Designing a minibinder against the head closure knob

The target is the head closure knob: MRYDTLISFVKFRRGDYNAETGNYEKASPEKTVTHASVMNAGQETMRLLYGEIRQGALIVQIQGHFEQPFDRIEIAGKPYAVDQRRRLRTKETFIVSEVQ

The starting binder is: QSEEEIAAYLRRMARIREDRARDNAIIILQLLRRRARKGLLPEITPRLFRMIERVIRKLQAASPDVLDNDQ

This is the structural model for those sequences.
């Protein structure tokens, strides 16, 4: 099985309002765990596609499609921003780069 | 990147045999083709564009799950 890496789709949430402090409380992000295929995108590929090298660039592929909103993809505890997203007939592919 | 460097890159991608890497290469090449069609990649000459199309066809023959859907 080529989908041997666990990833998380992460949705940020705003916490509840605290009338005593006048501030919003912290809330844990919502995470949905999925099996994916994860490979390095490679510097040569990123330079050709985008005219620049992006650190920590990966290609992520899932079976089926992720139909919920999300803000980041998390892989091995590290956050990634989605640079490109492509919906295929039976799969979905993301080119992602590591967020600092 | 010179035309020869990009051609060498495309030839390396054409030789990928591992299934997962080949599927990813097809996705990359389809994205390159789309961006080149939009004029976003001026370094992709007509010769290189024809190479991209040939490599996509070669790799897709071995990986039918990655369909060409640039419609």
């Amino acid at each position: 099985m080529r989908y041997d890496t666990l990833i998380s789709f992460v949705k940020f949430r705003r916490g509840d309002y605290n009338a005593e402090t006048g501030n919003y409380e912290k809330a844990s992000p919502e995470k949905t765990v999925t099996h994916a295929s994860v490979m390095n995108a490679g510097q040569e590929t990123m330079r050709l596609l985008y005219g620049e090298i992006r650190q920590g660039a990966l290609i992520v592929q899932i079976q089926g499609h992720f139909e919920q909103p999300f803000d980041r993809i998390e892989i091995a505890g590290k956050p990634y921003a989605v640079d490109q997203r492509r919906r295929l007939r039976t799969k979905e592919t993301f080119i992602v780069s590591e967020v600092q | 990147q010179s035309e020869e460097e990009i051609a060498a890159y495309l030839r390396r991608m054409a030789r990928i045999r591992e299934d997962r890497a080949r599927d990813n290469a097809i996705i990359i090449l389809q994205l390159l083709r789309r961006r080149a069609r939009k004029g976003l990649l001026p370094e992709i000459t007509p010769r290189l564009f024809r190479m991209i199309e040939r490599v996509i066809r070669k790799l897709q023959a071995a990986s039918p799950d990655v369909l060409d859907n640039d419609q």

All structures and outcomes here are computed rather than measured, with each effect judged by comparing predicted interfaces.

How does I6Y/E43V affect the binder's affinity for the target? Predicted affinity falls sharply. In the parent, meaning the best design so far, Ile6 of the first helix rests against target Leu48, which binder loop residue Glu43 also grazes. The variant cannot be placed reliably on the target. Tyrosine may be too bulky here, but the two substitutions cannot be judged separately.

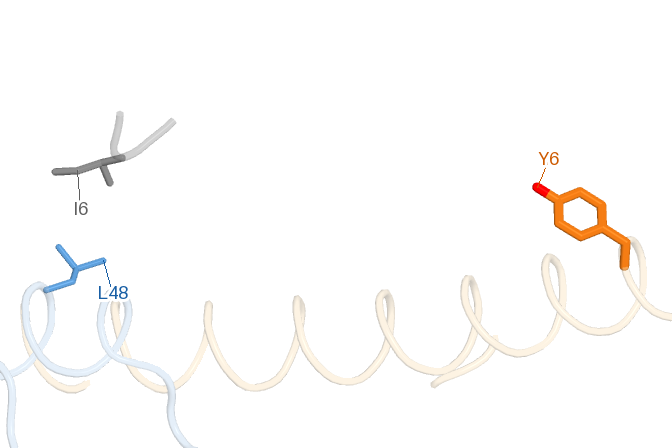
I6Y overlaid on the parent's pose near target Leu48, with the old side chain gray, the new one orange and target residues blue. The close-ups each come from a single predicted structure, whose polar contacts are dashed; a bond that most other predictions lack is treated as absent in the text.

How would you describe the impact of Y9E on binding? Strongly negative, the prediction says. Binder Tyr9, in the first helix, lies against target Glu44, Thr45 and Leu48 and hydrogen-bonds to Thr45. With glutamate, no dependable binding arrangement emerges, plausibly because the aromatic surface is gone and a negative charge now faces target Glu44.

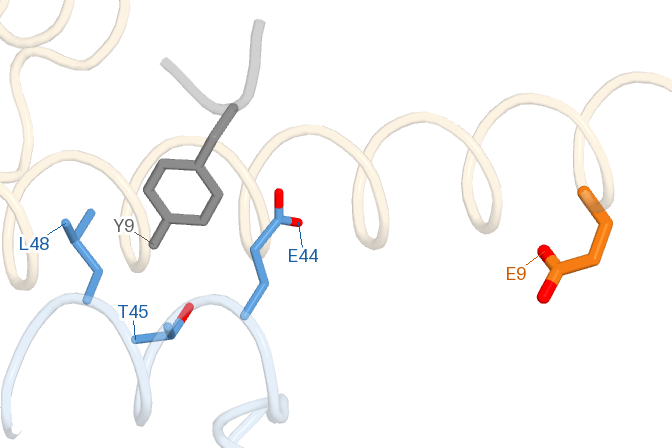
Y9E overlaid on the parent's pose, with target Glu44, Thr45 and Leu48.

What is the effect of I28A/L67F on binding, in brief? Very negative, as modelled. Binder Ile28, in the second helix, meets target Thr45 and Ile59, while binder loop residue Leu67 only brushes target Arg89. The variant's placement is uncertain. Alanine probably leaves a gap in the packing, though phenylalanine may share the blame.

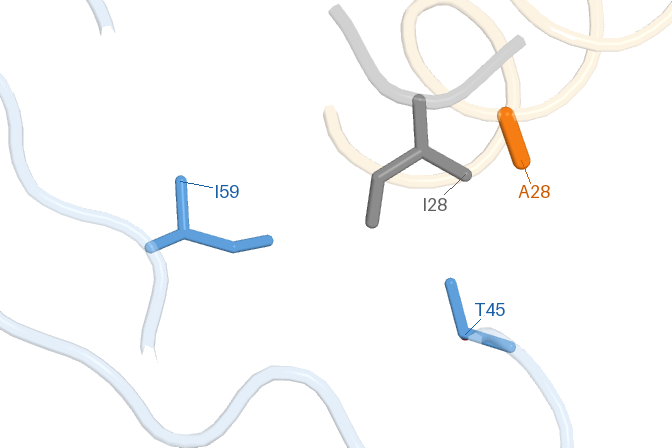
I28A overlaid on the parent's pose, with target Thr45 and Ile59.

What happens to affinity with D19N/L32M? It is predicted to drop steeply. In the parent's second helix, Asp19 just reaches target Arg2, and Leu32 sits against target Leu48 and Leu49. The variant yields no trustworthy complex, and these contacts do not explain why such mild substitutions cost so much.

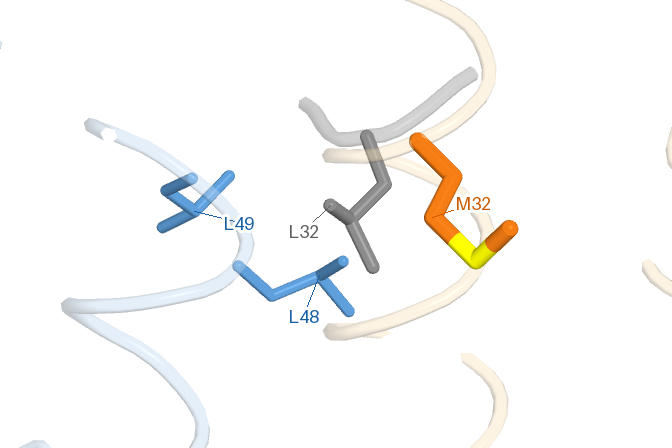
L32M overlaid on the parent's pose, with target Leu48 and Leu49.

How would you rate the impact of R34K/E43Q? Positive in the prediction, and this variant becomes the parent. Binder Glu43 only grazes target Leu48, whereas Gln43 presses against it and hydrogen-bonds to its backbone, as an amide's donor group allows. In the second helix, Lys34 lightly touches target Gln84, where Arg34 has no consistent partner. Binder Ile27 and Leu31 gain packing while Arg20 loses some, and neither substitution can claim the benefit alone.

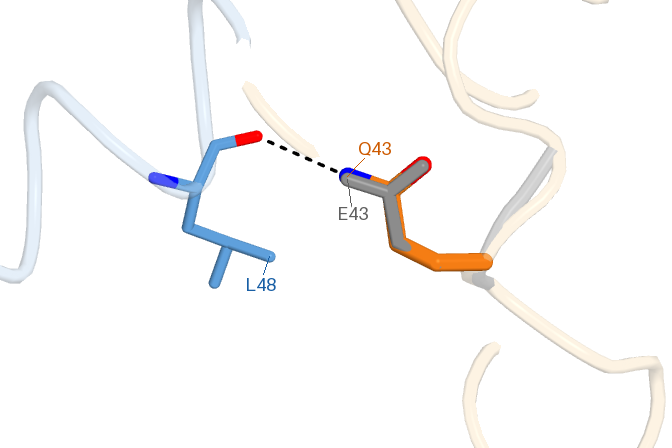
E43Q beside target Leu48, with the earlier binder overlaid on the variant's pose.

In short, what does D65E do to binding? The computed effect is strongly positive, and the substitution is carried forward. In the binder's C-terminal loop, Asp65 merely skims the target loop from Leu88 to Lys91. Glu65 settles against target Leu88 and Lys91 and hydrogen-bonds to the backbone of Arg89 and Thr90 and to the Thr90 side chain. The extra methylene seems to help the carboxylate reach these partners in this parent.

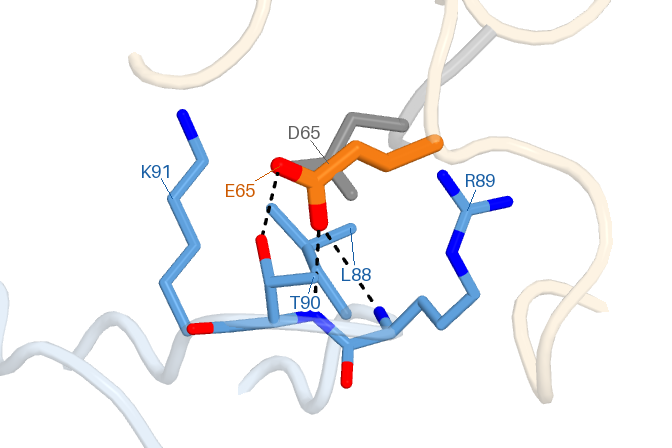
D65E with target Leu88, Arg89, Thr90 and Lys91.

How does affinity respond to Q1R/E65L? Predicted affinity decreases. The binder's N-terminal Gln1 lies on target Arg47 and Leu48, whereas Arg1 brings a like charge near Arg47. Binder Leu65, whose side chain cannot hydrogen-bond, loses glutamate's hold on the target loop. Either change could contribute.

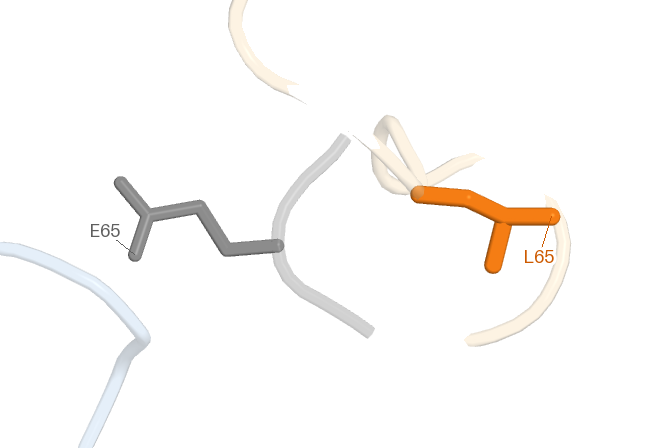
E65L with the parent overlaid on the variant's pose and no target residue near enough to draw.

What impact would you expect from I26P/L32S? A heavily negative one is predicted, with no reliable placement of the binder. In the parent, Ile26 leans on target Arg86, and Leu32 covers target Leu48 and Leu49. Proline probably disrupts the second helix, and small, polar serine is a poor match for two leucines.

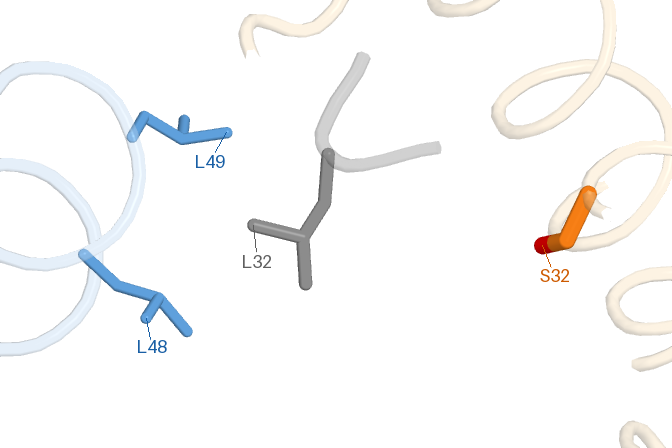
L32S overlaid on the parent's pose, with target Leu48 and Leu49.

What is the predicted effect of L32M/S63D? Positive, and both substitutions pass into the parent. Binder Met32 keeps leucine's contacts with target Leu48 and Leu49. In the C-terminal loop, Ser63 scarcely reaches target Arg86, while Asp63 forms a salt bridge with it. That charge pairing is a plausible source of the gain, though it is not tested alone. Methionine is evidently tolerated here, despite the D19N/L32M result.

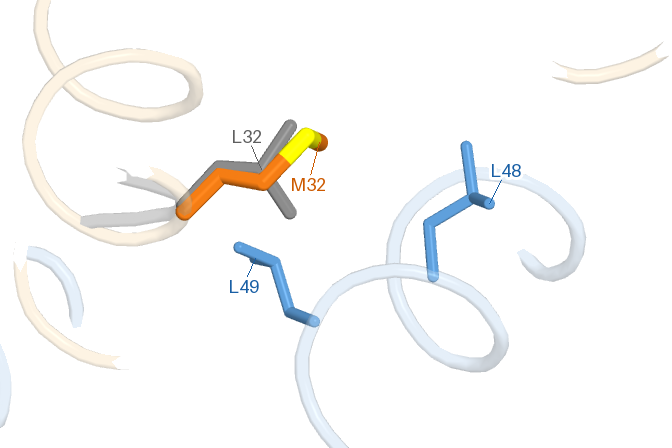
L32M with target Leu48 and Leu49.

How does I27Q/L31E change affinity? Modelled affinity decreases greatly. In the second helix, Ile27 lies across the target strands at Gln84 to Arg86 and Thr93 to Ile95, and binder Leu31 contacts target Leu49, Asp83, Gln84 and Ile95. Gln27 adds hydrogen bonds to target Gln84 and Thr93, and Glu31 still meets target Leu49 and Ile95. The new bonds probably cannot repay the cost of burying polar groups on this largely hydrophobic patch.

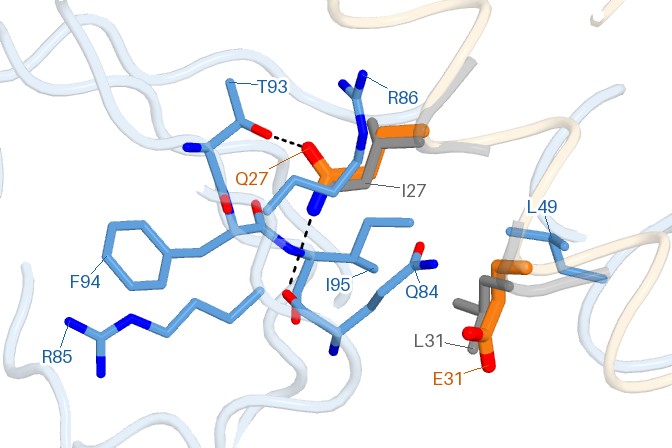
I27Q/L31E with target Leu49, Gln84 to Arg86 and Thr93 to Ile95.

How would you describe the impact of M32L/E65D? Negligible, by prediction, so the parent stays. Either residue at binder position 32 covers target Leu48 and Leu49, and binder Asp65 keeps the hydrogen bonds to target Arg89 and Thr90. Aspartate thus engages the loop better than it did earlier, perhaps helped by nearby binder Asp63.

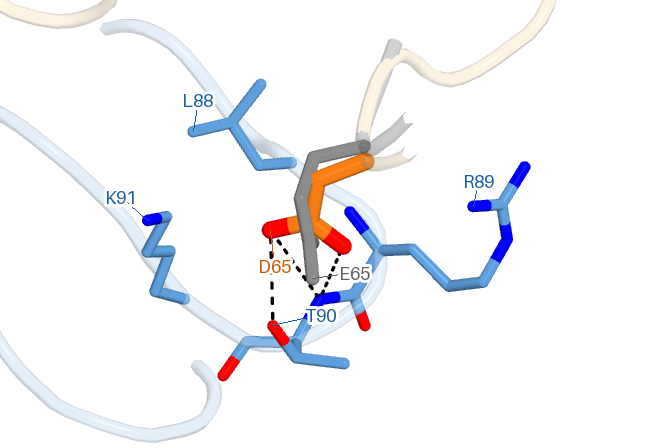
E65D with target Leu88, Arg89, Thr90 and Lys91.

Briefly, what is the effect of D23F/E65N on binding? Very negative, as computed. Asp23, in the second helix, forms salt bridges with target Arg86 and Lys91, which Phe23 trades for contact with target Leu88. Binder Asn65 retains none of glutamate's steady contacts. Removing two acids likely suits this basic region poorly.

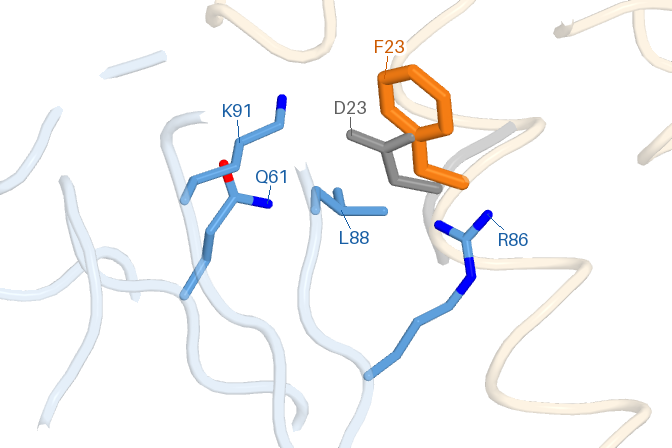
D23F with target Gln61, Arg86, Leu88 and Lys91.

What does Q1K/D70E do to affinity? No discernible change is predicted, and the parent is kept. Binder Lys1 gives up glutamine's contacts with target Arg47 and Leu48, suggesting they matter little. At the binder's other end, Glu70 preserves aspartate's packing and salt bridge with target Arg86.

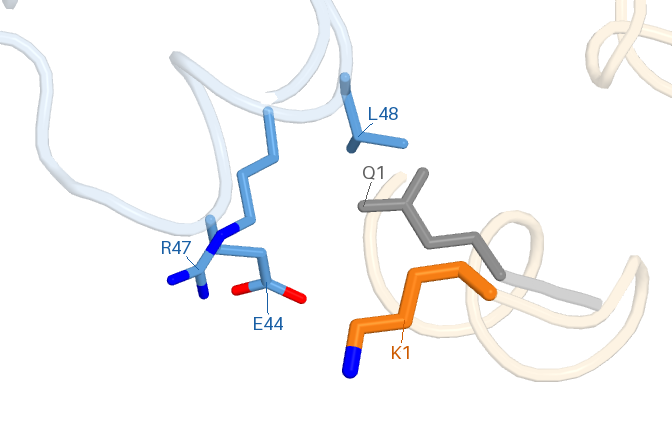
Q1K with target Glu44, Arg47 and Leu48.

How would you judge the impact of Q60R/E65D? Negligible in the model, so neither substitution is retained. Gln60, in the third helix, grazes target Arg86, whereas Arg60 puts a like charge near it. Binder Asp65 again maintains the hydrogen bonds to target Arg89 and Thr90. Binder Asp63 loses its salt bridge, so that pairing appears dispensable here.

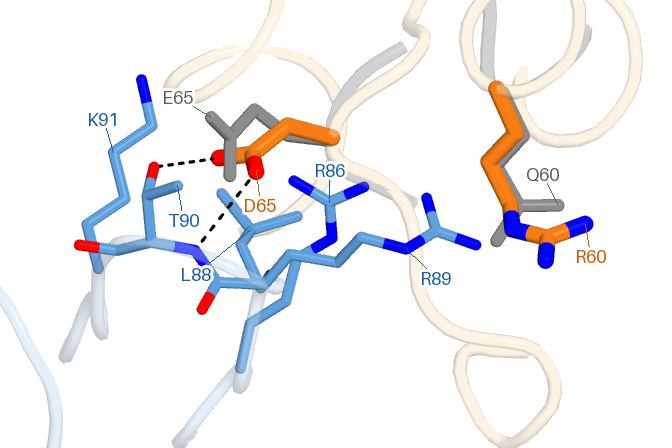
Q60R/E65D with target Arg86 and Leu88 to Lys91.

What is the predicted effect of I26L on binding? Negative. Both side chains reach from the second helix to target Arg86, and binder Leu41 even gains contact with target Leu49. The contacts do not account for the loss.

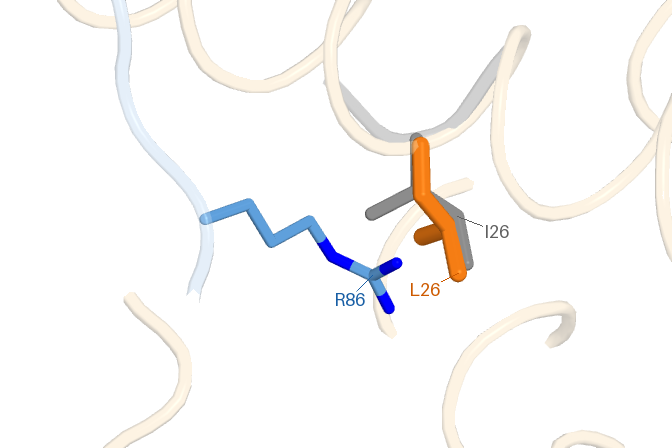
I26L with target Arg86.

How does P64L/L67G affect affinity? It is expected to decrease. In the C-terminal loop, Pro64 makes a backbone hydrogen bond to target Arg89 that Leu64 lacks. Binder Leu67 lies along target Arg87, Leu88 and Arg89, while Gly67 offers only a backbone hydrogen bond to Arg89. Binder Glu65 also loses part of its grip, suggesting a looser loop.

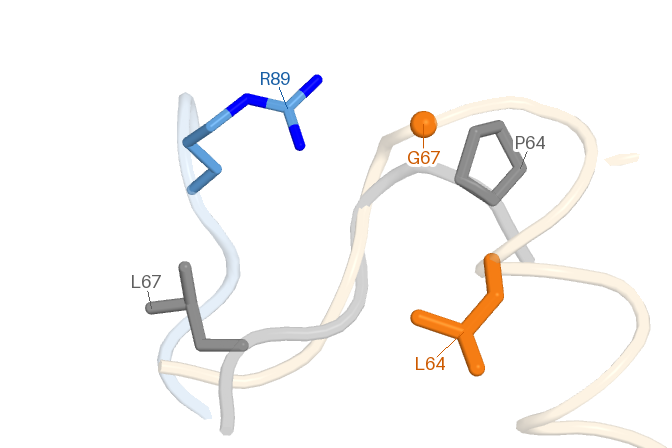
P64L/L67G beside target Arg89, with the parent overlaid on the variant's pose.

The best design overall carries L32M/R34K/E43Q/S63D/D65E, has a confidently modelled interface and is predicted to bind far better than the start: QSEEEIAAYLRRMARIREDRARDNAIIILQLMRKRARKGLLPQITPRLFRMIERVIRKLQAADPEVLDNDQ

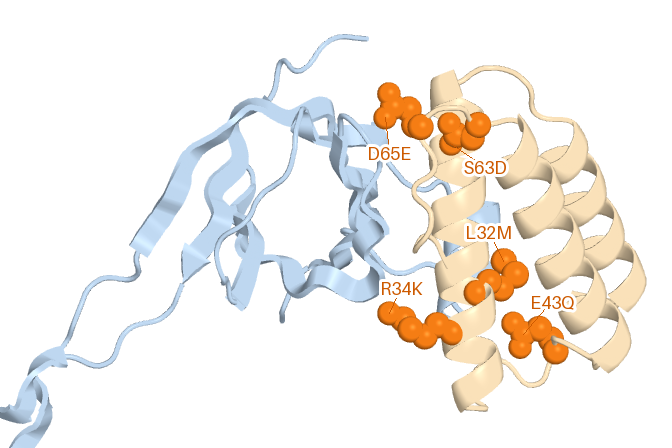
The final complex, with the target pale blue, the binder pale orange and side chains that differ from the start as orange spheres.

The predictions favor a hydrophobic face on the binder's second helix: Ile27, Ile28 and Leu31 against the target's strands and neighboring helix, with leucine or methionine at position 32 over target Leu48 and Leu49. They also favor keeping binder Tyr9 beside the target helix and Ile26 on target Arg86. Binder Lys34 and Gln43, which help as a pair, supply hydrogen bonds to the target backbone.

Around target Arg86 to Lys91, the predictions favor acids at binder positions 23, 63, 65 and 70, with Pro64 and Leu67 supporting the loop. Glu65 gives the clearest single gain, although aspartate serves in later variants. Changes to avoid, mostly inferred from paired substitutions, are small or polar residues on the hydrophobic face, proline in the second helix, extra bulk at position 6, an acid at position 9 and loss of the carboxylates at positions 23 and 65.